Q: The target is a YdcH family protein from Brevundimonas sp.

Target sequence: NHRNVIPHGRHPGAQSTGPLDKEAQAMTIEARIRELGNRHRNLDTAIQKETTHPATDPLYLKSLKLRKLRLKEQIAGLERQSG

Starting minibinder: SLEELARLIRQDIRDLRAELADLESIAASGKPSPPILRSIRELQSELASAQAELAAVERAIRRQQAQ

This is the structural model for those sequences.
Amino acid sequence: NHRNVIPHGRHPGAQSTGPLDKEAQAMTIEARIRELGNRHRNLDTAIQKETTHPATDPLYLKSLKLRKLRLKEQIAGLERQSG
Amino acid sequence: SLEELARLIRQDIRDLRAELADLESIAASGKPSPPILRSIRELQSELASAQAELAAVERAIRRQQAQ
Repeated sequence: NHRNVIPHGRHPGAQSTGPLDKEAQAMTIEARIRELGNRHRNLDTAIQKETTHPATDPLYLKSLKLRKLRLKEQIAGLERQSG
Repeated sequence: SLEELARLIRQDIRDLRAELADLESIAASGKPSPPILRSIRELQSELASAQAELAAVERAIRRQQAQ
């Protein structure tokens, strides 16, 4: 496989050469919070689209809102662990 | 630590599976609309990505322990 982890764009993640102690852990947790935040923003965009659609499926919209709520809870849990 | 990251990814996988099960239950109760099917495919892709990330972290943990 040519790419490292998540192929969702480029950033200077190559600065890590191996498993490091607290510095690697802190950066990894922060990167996870950022990734989940991106998913949360994508869900917000999808919800706005469906809310303005004349033929939106109310079950689909409900599913998007539930996914957004669960994602918010995940982010909050990560933020509590990072301090 | 890699162990803490693995635990966090496992929690994410649990949540993704629960969301997917909720959508599949909605689809089973009637005809799923194309947006519902798209959401199922998107969650399946996110789940696969999280599982691959967990596998990589678990391999890294095993390499540390084998030294």

A: All structures and outcomes here are computed predictions, not laboratory measurements.

Q: What does L to T at position 43 of the binder do?

A: It ranks lower than the starting design, which remains the parent sequence. Neither is placed reliably on the target, so contacts offer no explanation. Threonine is more polar than leucine and less suited to a helix, so it may unsettle helix 2.

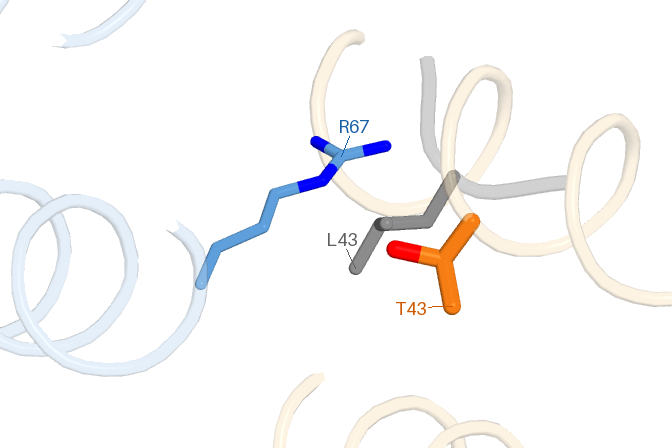
L to T at position 43 near target R67, with the old side chain gray, the new one orange and the target residue blue. Here and below, any dashes link polar atoms that lie close in one sampled model; the text follows the consensus of the predictions, so the two can differ.

Q: And Q to E at position 64?

A: Predicted binding is about the same, and the substitution is not kept. It adds a negative charge near the end of helix 2, but the binder's placement is uncertain with either residue.

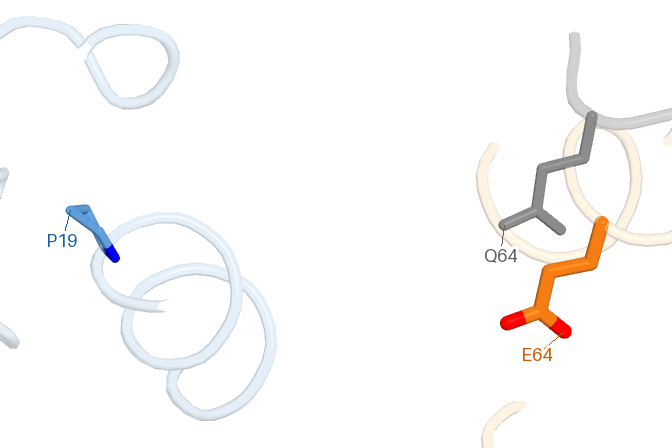
Q to E at position 64, with target P19.

Q: What about L to I at position 8 together with I to F at position 36?

A: The pair ranks about level with the parent sequence, and neither is retained. One moves a side-chain branch in helix 1 and the other adds an aromatic ring to helix 2, yet the model still finds no convincing way to dock the binder.

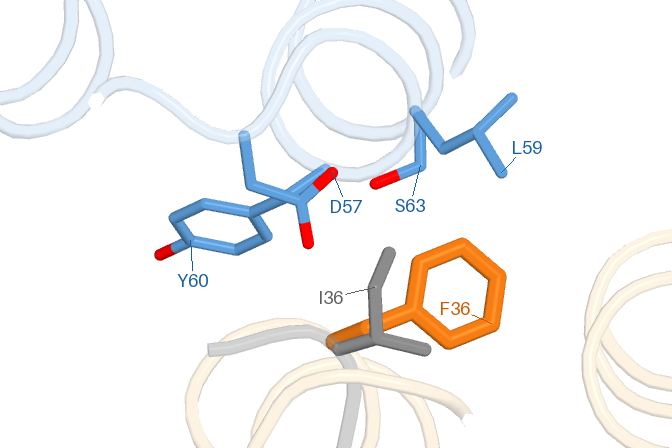
I to F at position 36, with target D57, L59, Y60 and S63.

Q: How does E to L at position 4 fare?

A: Predicted affinity is essentially unchanged. Trading an acid for a hydrophobic side chain early in helix 1 leaves the binding mode unresolved, and the starting design stays.

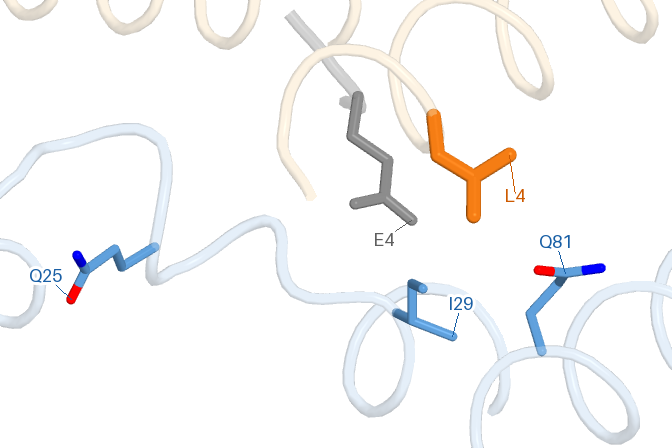
E to L at position 4, with target Q25, I29 and Q81.

Q: What happens with S to R at position 29?

A: Predicted binding is improved, and this variant becomes the parent sequence. With serine the binder has no dependable placement; now it has one, with R29 at the end of helix 1 resting against target L59. Arginine has a long hydrocarbon stem beneath its charged tip, which may let it reach a leucine that serine cannot.

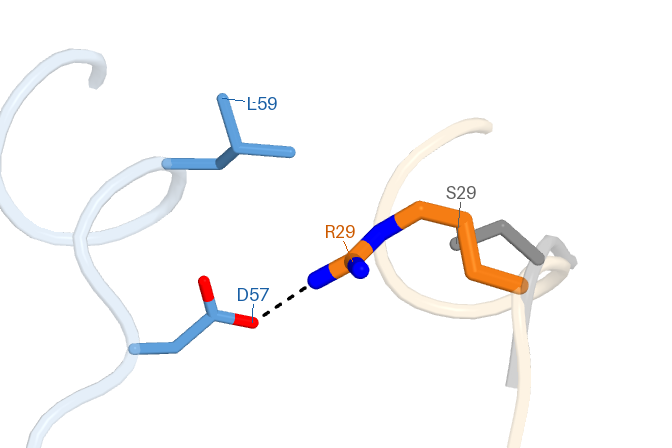
S to R at position 29, with target D57 and L59 and the old binder overlaid on the new pose.

Q: On that background, what does L to E at position 2 do?

A: It underperforms in silico, so L2 stays. This leucine at the start of helix 1 only grazes target M27, yet with glutamate the placement becomes uncertain again. A charge may be unwelcome beside methionine, though so light a contact hardly explains the result.

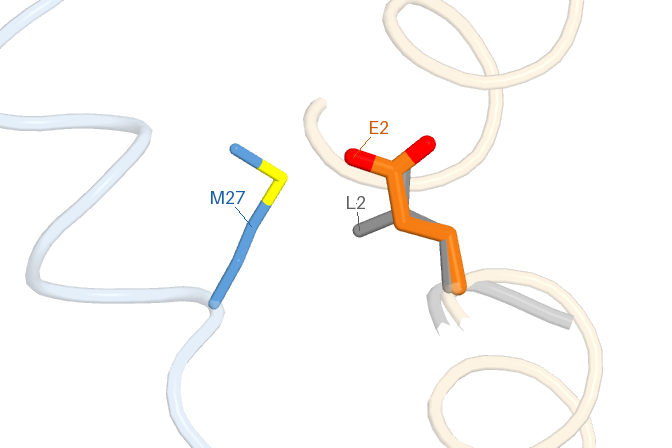
L to E at position 2, with target M27 and the variant overlaid on the earlier pose.

Q: And E to D at position 19?

A: Predicted affinity rises sharply, and D19 joins R29 in the parent sequence. In helix 1, E19 lies against target R67 and R70 and forms salt bridges with both. Aspartate keeps those bridges while packing against R67 alone, and binder L5 gains a contact with target T28. Being one methylene shorter, it may satisfy the arginines while letting the helix sit more favorably.

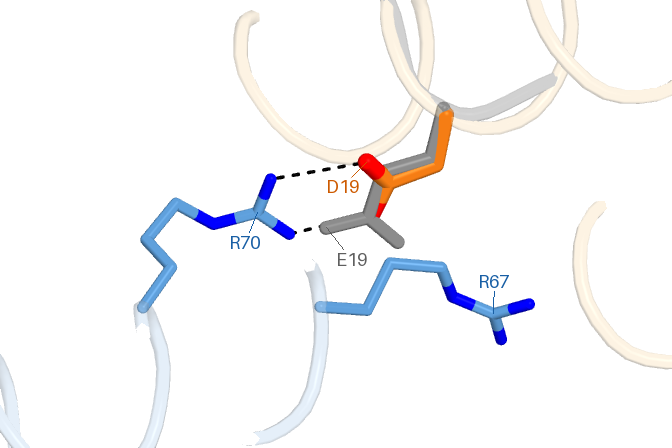
E to D at position 19, with target R67 and R70 and the old binder overlaid on the new pose.

Q: What comes of L to Q at position 5?

A: The variant is far less likely to bind, by the model, and is dropped. Glutamine touches target T28 as leucine does, but farther along helix 1, binder D15 loses its salt bridge to target R70. A polar amide may be a poor replacement for leucine's hydrophobic surface, with effects that travel along the helix.

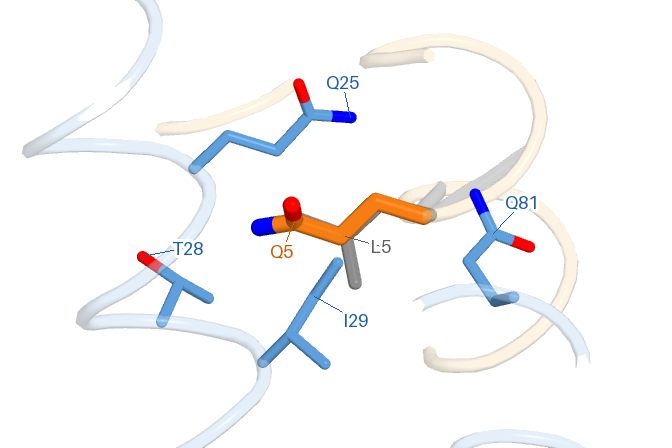
L to Q at position 5, with target Q25, T28, I29 and Q81 and the old binder overlaid on the new pose.

Q: What about L to I at position 5 plus E to I at position 53?

A: Predicted binding is greatly reduced, and neither is kept. In the parent sequence, L5 meets target T28 and E53 in helix 2 forms a salt bridge with target R32; the variant has no trustworthy docked position. Isoleucine changes the shape at one site and removes the charge at the other, and either or both could be responsible.

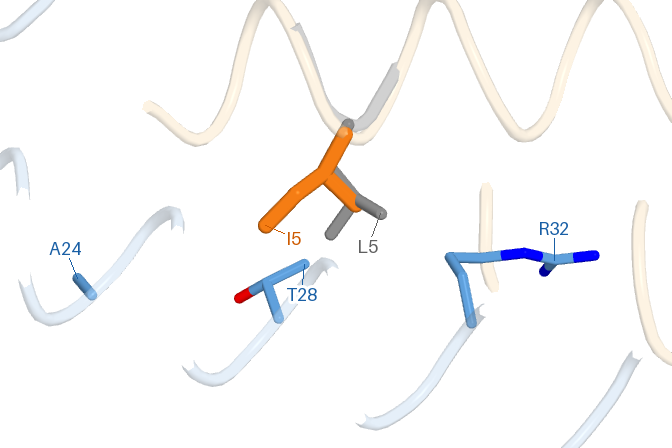
L to I at position 5, with target A24, T28 and R32 and the variant overlaid on the earlier pose.

Q: How does Q to F at position 64 compare?

A: It ranks lower, so Q64 remains. Neither side chain makes a lasting contact with the target. The binder shifts when the aromatic ring is added, but the contacts do not show why.

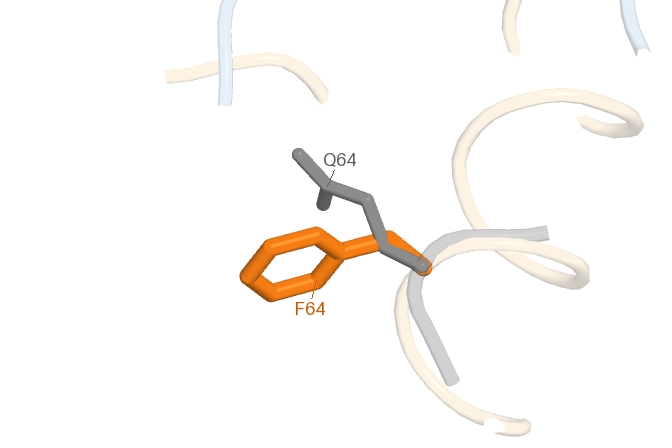
Q to F at position 64, with the old binder overlaid on the new pose and no target residue near enough to draw.

Q: And I to L at position 9 with E to Q at position 46?

A: This variant outperforms the parent sequence in silico, and both substitutions are carried forward. In helix 1, I9 only brushes target R32, whereas L9 packs against it. In helix 2, Q46 still lies against target R39 but gives up the salt bridge that E46 makes. The binder repositions, and its L5 and V57 both gain contact with target M27. The added packing may outweigh the lost charge pair, although neither substitution can be credited alone.

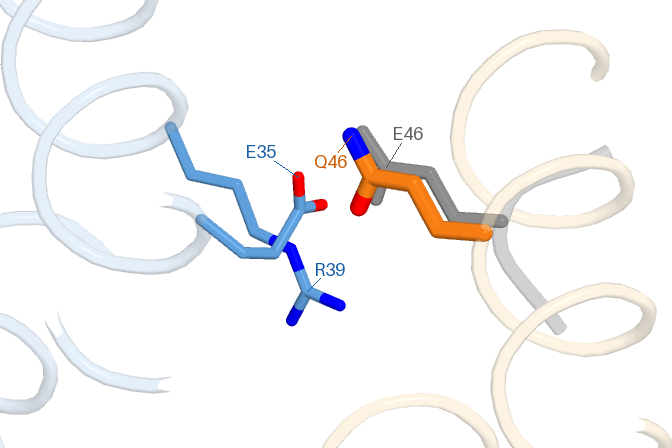
E to Q at position 46, with target E35 and R39.

Q: What does L to I at position 8 do by itself?

A: Predicted binding is effectively unchanged, and L8 is retained. Both isomers sit against target L78, suggesting that this hydrophobic contact tolerates either branching pattern.

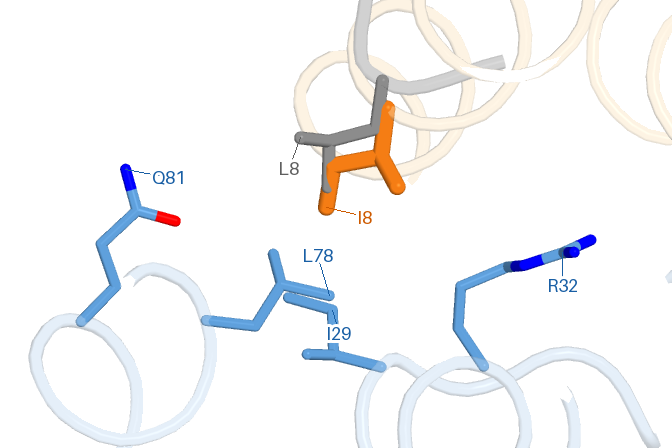
L to I at position 8, with target I29, R32, L78 and Q81.

Q: What about D to Q at position 19?

A: Predicted affinity falls, so aspartate stays. Glutamine keeps the packing against target R67 and hydrogen bonds to it, but the salt bridge to target R70 disappears, as does binder D15's packing against that arginine. A neutral amide seems to suit this positively charged patch less well than a short acid.

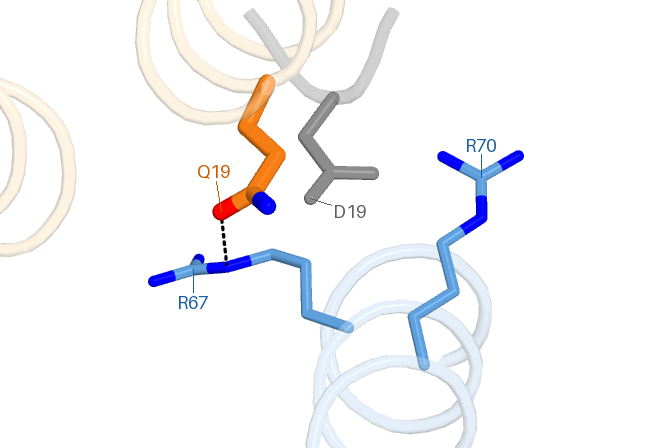
D to Q at position 19, with target R67 and R70.

Q: And R to E at position 63?

A: The ranking hardly moves, and the substitution is not adopted. Neither residue, late in helix 2, engages the target consistently. Far from the charge reversal, binder R29 gains a salt bridge with target D57, without any evident benefit.

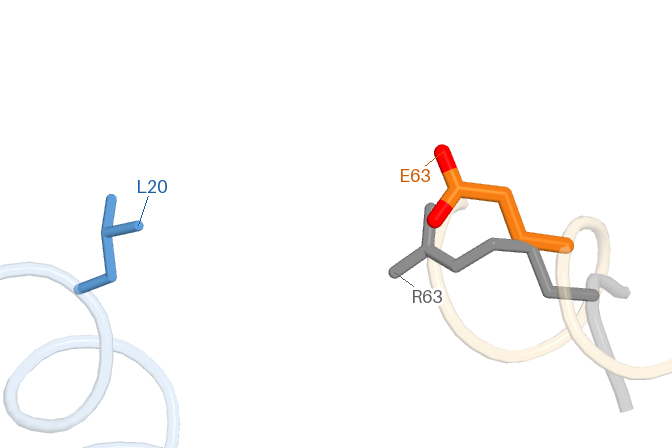
R to E at position 63, with target L20.

Q: What if D to Q at position 19 comes with A to T at position 56?

A: The combination underperforms in silico and is set aside. Q19 again exchanges the salt bridge with target R70 for a hydrogen bond to target R67, and binder D15 stops packing against R70. In helix 2, A56 touches target M27, while T56 has no stable partner and neighboring V57 loses M27 too. Binder S39 does gain a hydrogen bond to target Y60. Since Q19 alone already ranks lower, the threonine's share is unclear.

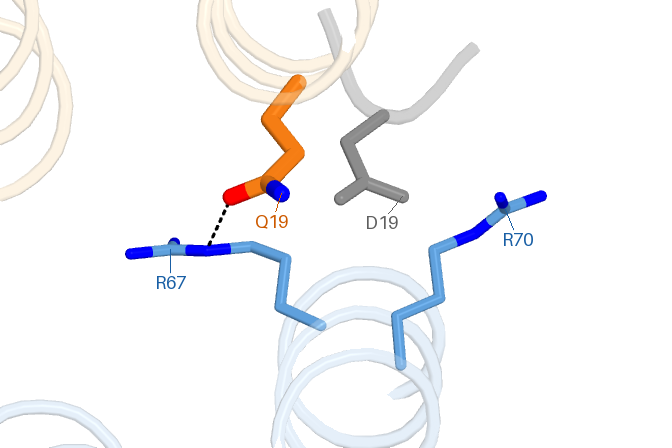
D to Q at position 19 in the paired variant, with target R67 and R70.

Q: How does I to Q at position 36 fare?

A: Predicted affinity holds roughly steady, and the parent sequence stands. Early in helix 2, glutamine leans on target Y60 as isoleucine does. Binder I26 gains contact with that tyrosine while binder P35 loses it, so the packing may simply be redistributed.

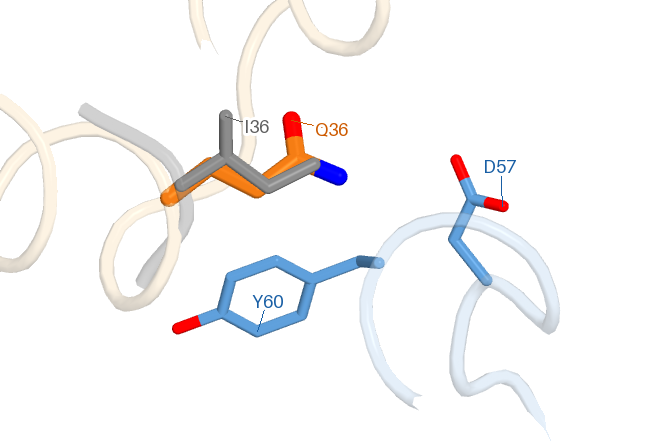
I to Q at position 36, with target D57 and Y60.

Q: And I to M at position 36?

A: It also ranks about the same and is not kept. Flexible methionine maintains the contact with target Y60, while binder P35 again loses its own. The tyrosine appears to accept quite different neighbors at this position.

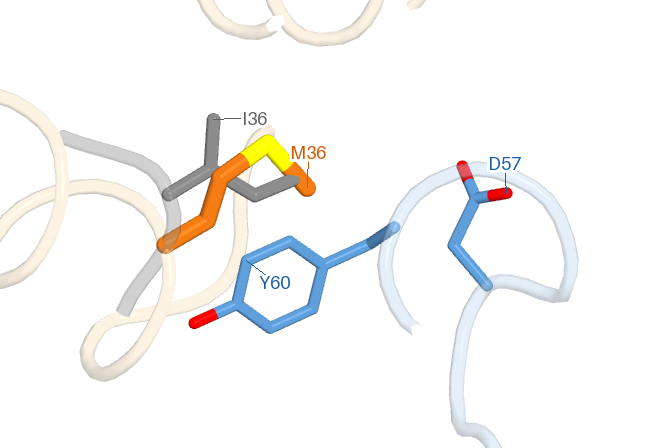
I to M at position 36, with target D57 and Y60.

Q: What happens with D to Q at position 12?

A: Predicted affinity falls steeply, so D12 stays. From helix 1, the aspartate forms salt bridges with target R32 and R39. Glutamine instead hydrogen bonds to R32 and rests against target Q74. The binder moves: its S1 gains backbone hydrogen bonds to target Q25 and Q81, and its E4 meets Q81, but its L5 loses target M27, T28 and R32. The charge at position 12 probably helps hold the helix in register.

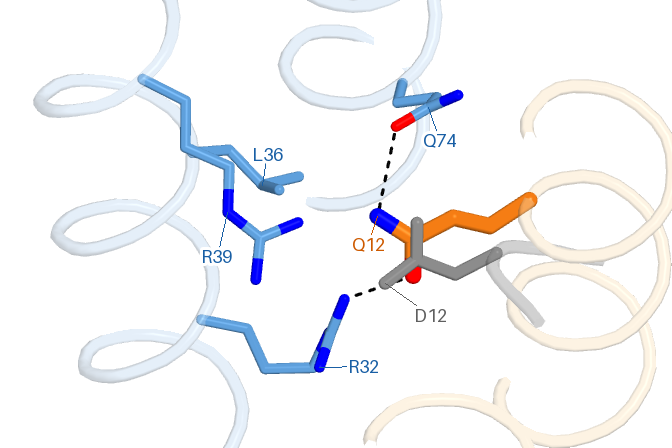
D to Q at position 12, with target R32, L36, R39 and Q74.

Q: What about I to M at position 36 together with S to M at position 39?

A: Predicted binding is about unchanged, and neither is carried forward. M36 keeps isoleucine's contact with target Y60. Also in helix 2, S39 touches Y60 and hydrogen bonds to target R67, whereas M39 gives up that bond and nestles against target L43, Y60 and L64. Binder Q46 gains a hydrogen bond to target R39, while binder L16 and P35 lose their packing against target R39 and Y60, respectively. The gains and losses plausibly cancel.

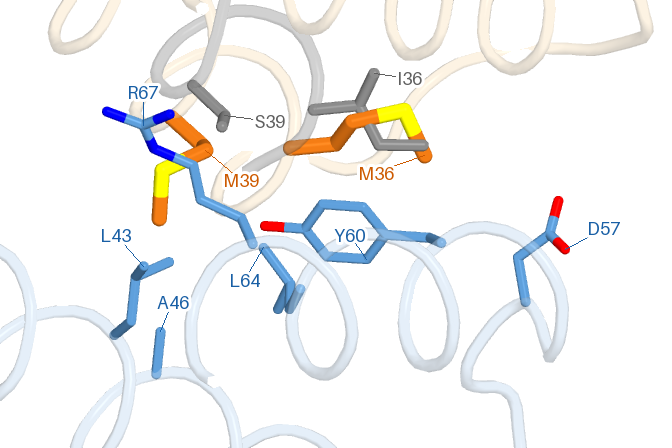
S to M at position 39 and I to M at position 36, with target L43, A46, D57, Y60, L64 and R67.

Q: Which design ranks highest overall?

A: The one carrying I to L at position 9, E to D at position 19, S to R at position 29 and E to Q at position 46. It ranks far higher than the start, and its interface is predicted with confidence.

Final sequence: SLEELARLLRQDIRDLRADLADLESIAARGKPSPPILRSIRELQSQLASAQAELAAVERAIRRQQAQ

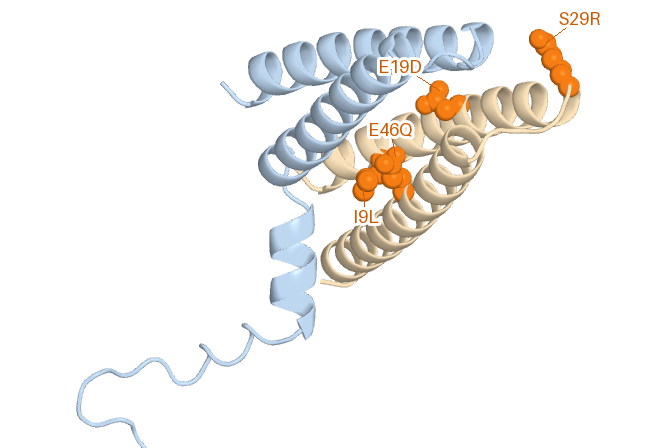
The final complex, with the target pale blue, the binder pale orange and the side chains that differ from the start as orange spheres.

Q: What does this target want from a binder?

A: The predictions favor acids facing the target's arginines. Binder D12 pairs with target R32 and R39, binder D15 and D19 with target R70, and binder E53 with target R32. Position 19 does best with aspartate, ahead of both glutamate and glutamine. Not every salt bridge is needed, since neutral Q46 serves beside target R39, at least alongside binder L9.

They also favor nonpolar packing around those charges. Binder L5, A56 and V57 gather at target M27, and binder L8, L9 and L16 meet target L78, R32 and R39, respectively. Toward the turn between the helices, binder I26 and the long R29 cover target L59, while binder L23, P35, I36 and S39 surround target Y60. There is latitude for isoleucine at position 8 and for glutamine or methionine at position 36.

By the model, the main things to avoid are glutamine at binder positions 5, 12 or 19 and isoleucine at positions 5 and 53 together. Glutamate at position 2, threonine at position 43 and phenylalanine at position 64 also rank lower, for less clear reasons.